# Shaping a nanobody against a bacterial nuclease-domain protein

Our target is a bacterial Phage-Barnase-EndoU-ColicinE5/D-RelE like nuclease 2 domain-containing protein.

Target sequence: MDTVISVDGVPIRLTEERWFHIVENLDDMAGHYDDVLETVADPDLVLPGYRGSLIAVRNYGRKRYLFAIYRQVSCDDGFVITAYFDSKINRKRAIWKKT

Starting nanobody: DVQLVESGGGLVQAGGSLRVSCAASGRTSSTRAMGWFRQAPGKEREFVAAIYWAGGLTYYADSVKGRFTISRDSAKNTVYLQMNSLKPEDTAVYYCAATSATRISRIGKVDSYGYWGQGTQVTVSS

Structure prediction before any mutation:
Amino acid sequence: MDTVISVDGVPIRLTEERWFHIVENLDDMAGHYDDVLETVADPDLVLPGYRGSLIAVRNYGRKRYLFAIYRQVSCDDGFVITAYFDSKINRKRAIWKKT
Amino acid sequence: DVQLVESGGGLVQAGGSLRVSCAASGRTSSTRAMGWFRQAPGKEREFVAAIYWAGGLTYYADSVKGRFTISRDSAKNTVYLQMNSLKPEDTAVYYCAATSATRISRIGKVDSYGYWGQGTQVTVSS
Repeated sequence: MDTVISVDGVPIRLTEERWFHIVENLDDMAGHYDDVLETVADPDLVLPGYRGSLIAVRNYGRKRYLFAIYRQVSCDDGFVITAYFDSKINRKRAIWKKT
Repeated sequence: DVQLVESGGGLVQAGGSLRVSCAASGRTSSTRAMGWFRQAPGKEREFVAAIYWAGGLTYYADSVKGRFTISRDSAKNTVYLQMNSLKPEDTAVYYCAATSATRISRIGKVDSYGYWGQGTQVTVSS
């Protein structure tokens, strides 16, 4: 298990259970463990997600954006829910952008 | 590149206090955290404390918990280490360092820090 700090200063855990679940359901995510951590820690932008979750988004080139969905449980704890690559992004919904 | 300049070192009696500062010029958003390390003669450089720029979360070595406080002023790009209840074993050169490492487990690891100051001497007399 590894933990990174979000743009809000909250520690976000990526558990082995969540990582296994991501890779089990999304074959193209294998090998991108560190990219998920980097995306949460240093995104290009953050979008609001379902039921209060947050979506960190980072451009990995070739029209591939890594979306890392996470939840901040408190100011001291959060966790990665899932992650995936997509080519489309709604920048107008961003609640945080890298300057 | 980040340039780090420490100041505030000196000689202090056991039980006393001292505050060291680190000015971090050229800092970018990729610089996630600042750390203080120290090196006594004949010893390896060791972790003392670290602080994240975002959110201000802090981490301390067990040997300094409750005695030292790390803080930052983001407007001045400056990090401080307030050292209270000083002991002779705190005598060392204190180094400011900066890291872009993403994982919290790396915050105390010397090799995670890519930028270093030249150090400031702290001497605690008995």

The site combines a target strand, around Asp2 to Ile5, with a helical face carrying Asp34, Leu37, Glu38 and Ala41, followed by Asp42. The nanobody's CDR3 loop reaches both strand and helix, CDR2 lies against target Ile5 and Pro11, and CDR1 meets target Asp42. Numbering runs sequentially along each chain and follows no antibody scheme.

Every structure here is modelled, and every verdict on binding is predicted from that model, not measured. Each mutant is compared with the parent sequence, meaning the best design so far.

## The loops across the strand and helix

Q: Would a mutant with serine in place of Gly55 improve on our starting nanobody?

A: No, a large setback is predicted. Gly55 in CDR2 only grazes target Asp8 and Gly9, and with serine the nanobody cannot be placed reliably. The loop may need glycine's small size or backbone freedom.

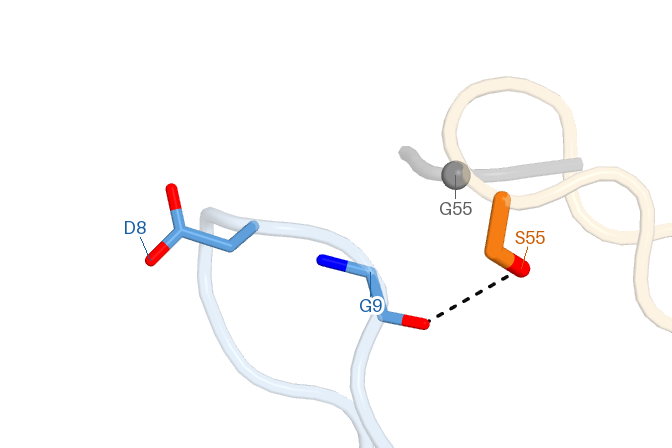
Serine in place of Gly55 near target Asp8 and Gly9, with the old residue gray, the new one orange and target residues blue. Throughout, dashed lines are the polar contacts of just the one model drawn; a bond that most other predictions lack is treated as absent in the text.

Q: Would isoleucine in place of Arg103, with alanine in place of Ile104, hurt the binder's predicted grip?

A: Yes, predicted binding weakens greatly. Arg103 forms salt bridges with target Asp2 and Asp34, while Ile104 lies along target Thr3, Val4 and Ile5. The mutant, whose position is uncertain, gives up both charge and hydrophobic surface, and either loss could be responsible.

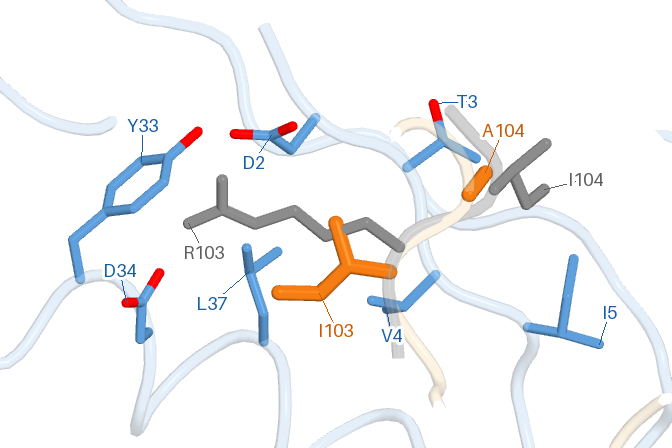
Isoleucine in place of Arg103 and alanine in place of Ile104, beside target Asp2 to Ile5, Asp34 and Leu37.

Q: Is poorer binding expected with histidine in place of Arg32 and aspartate in place of Arg103?

A: Yes, far weaker binding is predicted. Arg32 pairs with target Asp42, and Arg103 with target Asp2 and Asp34; without them, no dependable complex emerges. Aspartate would plausibly be repelled by this acidic surface, but we cannot separate the two substitutions.

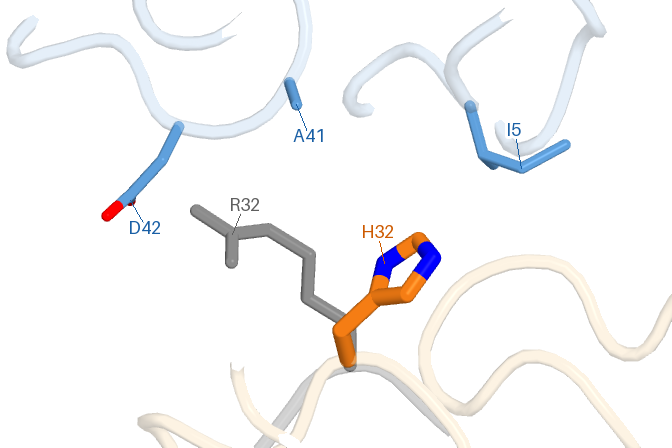
Histidine in place of Arg32, overlaid on the parent's pose near target Ile5, Ala41 and Asp42.

Q: What is the binding consequence of tryptophan in place of Thr102?

A: Predicted binding is reduced. Thr102 rests against target Ala41, whereas the mutant has no clear placement. The large indole ring may be hard to fit beside the helix.

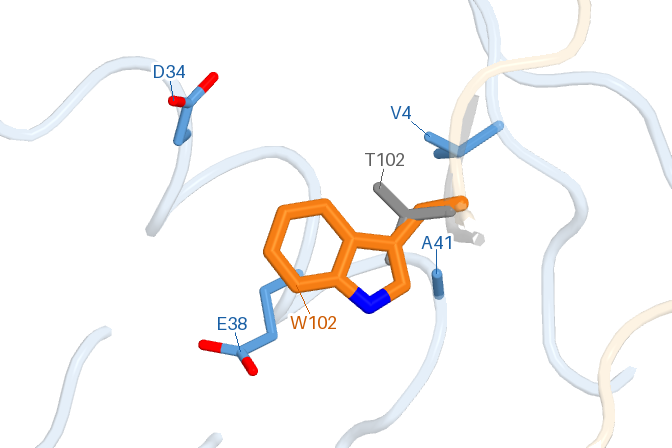
Tryptophan in place of Thr102, with target Val4, Asp34, Glu38 and Ala41.

Q: Would asparagine in place of Tyr59, with proline in place of Thr102, improve our binder?

A: Yes, an improvement is predicted, and both substitutions enter the parent sequence. Tyr59 brushes target Ile5, while asparagine makes no lasting contact. Proline trades threonine's contact with target Ala41 for a light touch on Thr3 and Val4.

Elsewhere, binder Ala101 settles against target Glu38, binder Arg32 meets target Trp96 but nears the like-charged Lys98, and binder Leu57 leaves target Pro11. Proline may stiffen CDR3 in a useful shape, although neither substitution is tested alone.

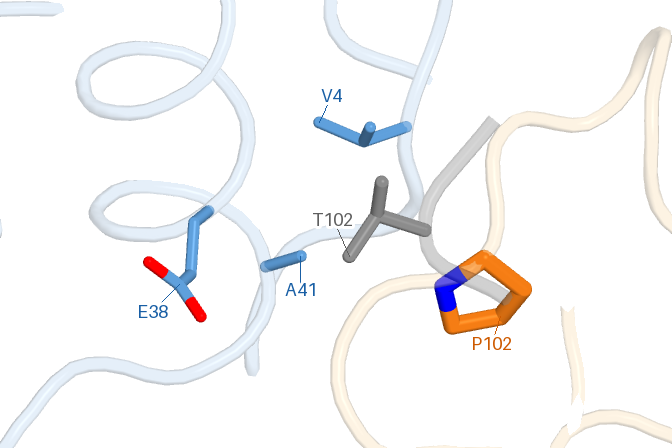
Proline in place of Thr102, with target Val4, Glu38 and Ala41.

## The CDR1 edge and its neighbouring loops

Q: Would arginine in place of Ser29, with leucine in place of Ile104, loosen the modelled grip?

A: No, predicted binding holds about steady, and the parent sequence stays. Position 29 shifts its contact from target Lys98 to Thr99. Leucine keeps the backbone hydrogen bond and packing with target Thr3 but loses Ile5, while binder Arg32 no longer sits near target Lys98. Small gains and losses may cancel.

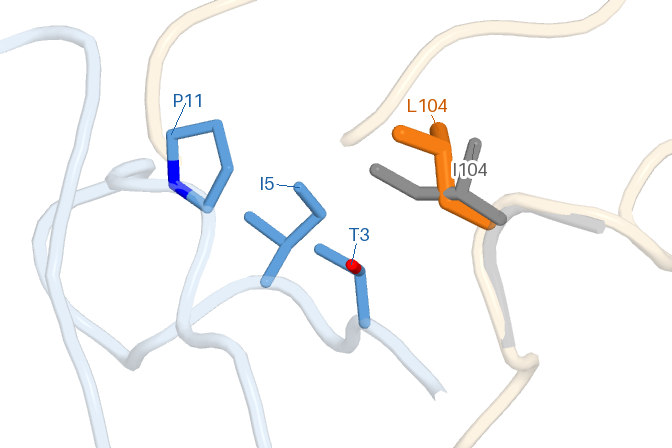
Leucine in place of Ile104, with target Thr3, Ile5 and Pro11.

Q: Is a mutant with serine in place of Ala101 expected to bind less well than the parent sequence?

A: Yes, much weaker binding is predicted. Ala101 sits against target Glu38, and the serine mutant finds no reliable fit. A hydroxyl may be costly to bury here, though the contacts do not explain so large an effect.

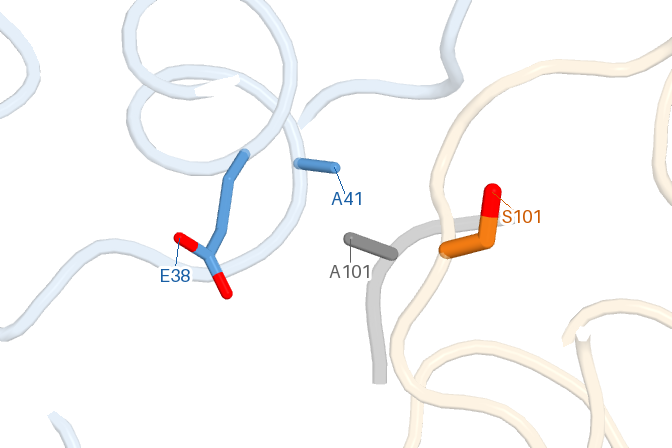
Serine in place of Ala101, overlaid on the parent's pose beside target Glu38 and Ala41.

Q: How would we summarise the effect of arginine in place of Ser30?

A: Modelled binding is reduced. Ser30 lightly touches target Asp42 and Lys98, whereas arginine ends up near target Arg58. Repulsion between the positive charges is a likely cause, a reminder that an acidic site can have basic neighbours.

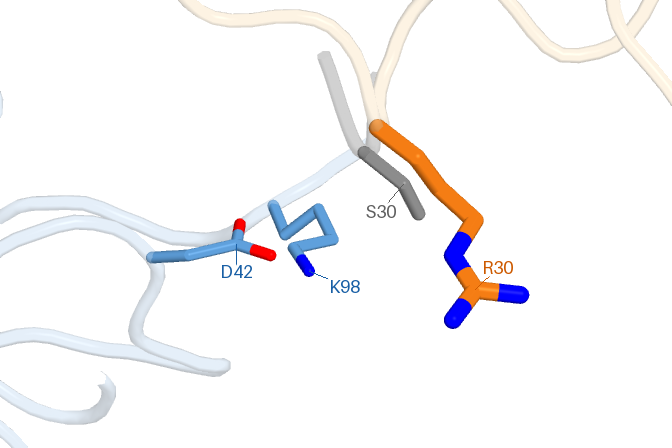
Arginine in place of Ser30, with target Asp42 and Lys98.

Q: Would we gain by trading the parent sequence for a mutant with phenylalanine in place of Ser29 and aspartate in place of Tyr52?

A: No, the prediction is a severe setback. Ser29 contacts target Lys98 and Tyr52 leans on target Ile5, but neither replacement holds a steady contact, and the nanobody docks differently. A charged group is a poor partner for isoleucine, though either substitution could drive the change.

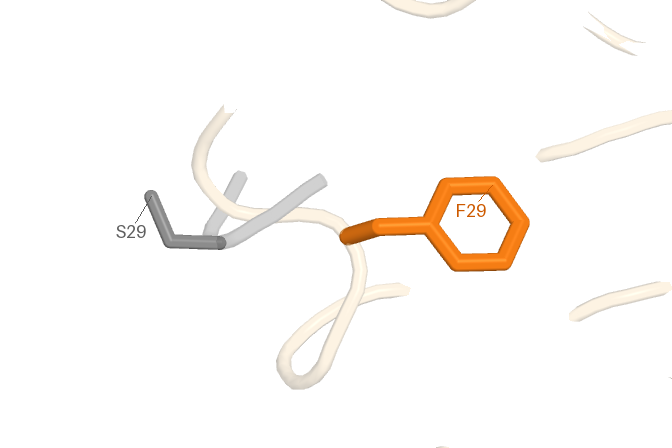
Phenylalanine in place of Ser29, with the parent overlaid on the mutant's pose and no target residue near enough to draw.

Q: Would glutamate in place of Ser100 hurt the binder's computed hold?

A: Yes, it is predicted to weaken binding sharply. Ser100 just reaches target Ala41 and Asp42, and with glutamate the modelled complex becomes uncertain. A longer, negative side chain probably crowds or repels that aspartate.

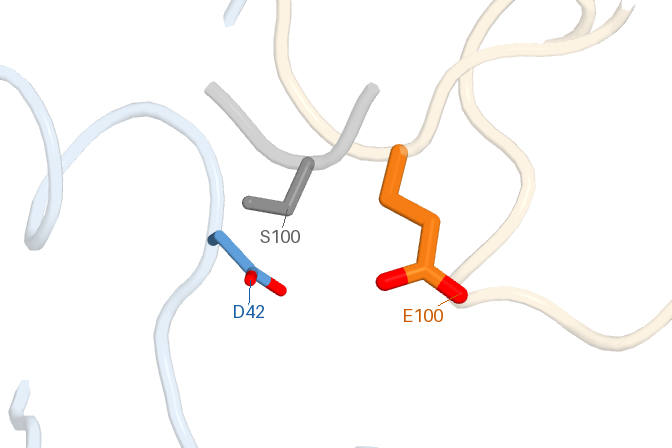
Glutamate in place of Ser100, beside target Asp42.

## CDR2 against target Ile5

Q: Is weaker binding expected with tryptophan in place of Tyr52?

A: Yes, far weaker binding is predicted. Both rings rest on target Ile5, but in the mutant, binder Arg32 loses its salt bridge with target Asp42, its contact with Trp96 and its proximity to Lys98. The larger ring may shift how the neighbouring loop sits.

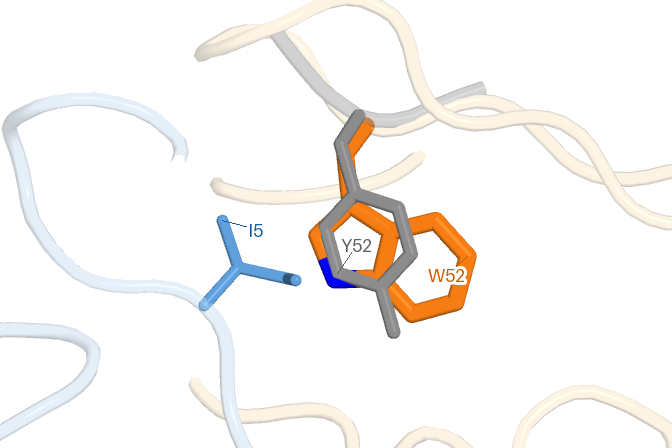
Tryptophan in place of Tyr52, beside target Ile5.

Q: What does proline in place of Tyr52 mean for binding?

A: Predicted binding is greatly reduced. The aromatic ring that covers target Ile5 is gone, and no trustworthy arrangement is found. Proline has little reach and may also distort the CDR2 backbone.

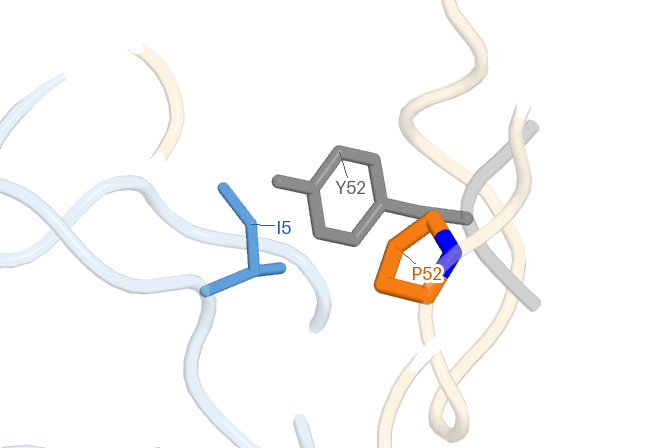
Proline in place of Tyr52, beside target Ile5.

## CDR3 between helix and strand

Q: Would asparagine in place of Ala101 improve on the parent sequence?

A: No, a setback is predicted. Asparagine still lies against target Glu38, and binder Arg32 is no longer near target Lys98, so the contacts offer no clear explanation. Since the smaller serine fares worse still, polarity seems a likelier problem than size alone.

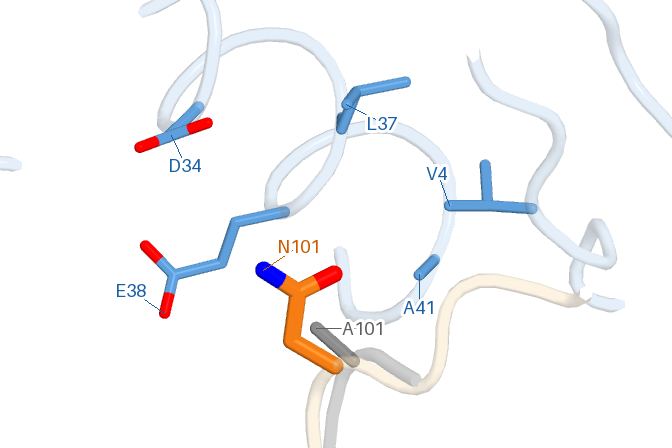
Asparagine in place of Ala101, with target Val4, Asp34, Leu37, Glu38 and Ala41.

Q: Would valine in place of Ile104 hurt the modelled grip?

A: No, it is predicted to improve it, and valine joins the parent sequence. Both residues make a backbone-to-backbone hydrogen bond with target Thr3 and nestle against Thr3 and Ile5, so the contacts do not explain the gain. Perhaps valine, which keeps the beta branching that suits strands, fits more easily with one carbon fewer.

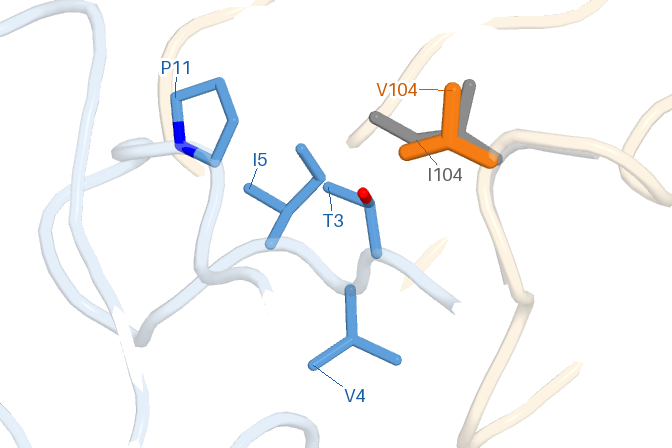
Valine in place of Ile104, with target Thr3, Val4, Ile5 and Pro11.

## Around target Ala41 and Asp42

Q: Is poorer binding predicted with threonine in place of Ser100 and methionine in place of Ser105?

A: Yes, much poorer binding is expected. Ser100 skims target Ala41 and Asp42, and Ser105 skims target Asp2; the mutant cannot be positioned with confidence. Added bulk at either position could be the cause.

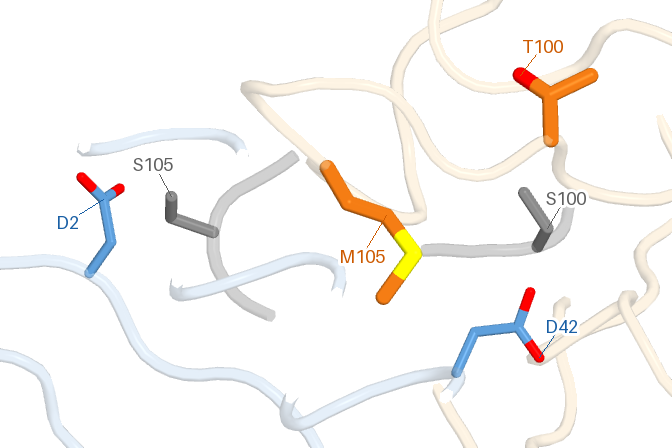
Threonine in place of Ser100 and methionine in place of Ser105, overlaid on the parent's pose with target Asp2 and Asp42.

Q: What is the binding consequence of leucine in place of Arg32?

A: Predicted binding is greatly enhanced, and leucine is kept. In the current parent sequence, Arg32 hydrogen-bonds to the backbone of target Ala41 and touches Asp42. Leucine presses against both residues.

CDR3 adjusts too: binder Pro102 gains target Leu37 and Glu38, and binder Val104 gains target Val4, while binder Ala101 leaves Glu38. A compact nonpolar side chain may let the loops seat more closely, even beside an acid.

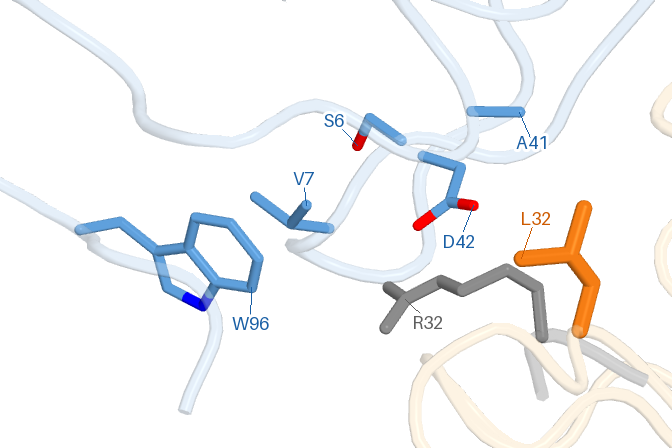
Leucine in place of Arg32, with target Ser6, Val7, Ala41, Asp42 and Trp96.

## The whole interface

The best design carries leucine in place of Arg32, asparagine in place of Tyr59, proline in place of Thr102 and valine in place of Ile104. Its interface is modelled with confidence, and its predicted binding is far better than the starting nanobody's.

Final sequence: DVQLVESGGGLVQAGGSLRVSCAASGRTSSTLAMGWFRQAPGKEREFVAAIYWAGGLTNYADSVKGRFTISRDSAKNTVYLQMNSLKPEDTAVYYCAATSAPRVSRIGKVDSYGYWGQGTQVTVSS

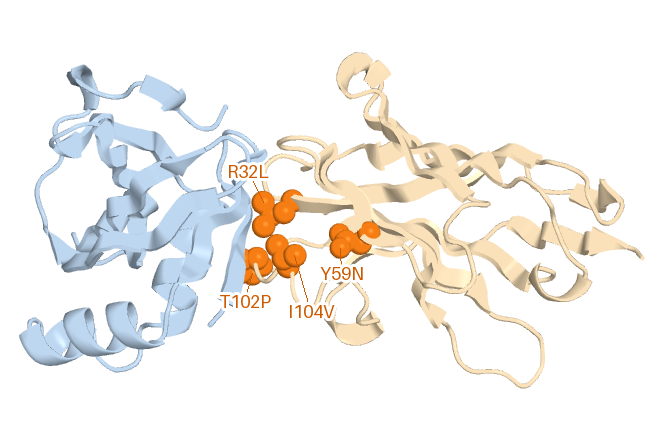
The final complex, with the target pale blue, the binder pale orange and side chains that differ from the start as orange spheres.

What, then, does this target want? Along its strand, the predictions favor valine at binder position 104, hydrogen-bonded through its backbone to target Thr3 and lying against Val4 and Ile5. Binder Tyr52 also covers target Ile5, and binder Ala54 meets target Val7. They favor keeping binder Arg103 to bridge target Asp2 and Asp34, though it is never changed alone.

Along the helix, the predictions favor compact nonpolar residues: binder Leu32 against target Ala41 and Asp42, and binder Pro102, introduced together with Asn59, against target Leu37 and Glu38. At the edge, binder Ser30 supplies hydrogen bonds to target Asp42 and Lys98.

The predictions also favor leaving binder Gly55, Ser100 and Ala101 as they are. They disfavor tryptophan at 52 or 102, proline at 52, arginine at 30, glutamate at 100 and polar replacements at 101. On this surface, close fit appears to matter at least as much as matching every target acid with a positive charge.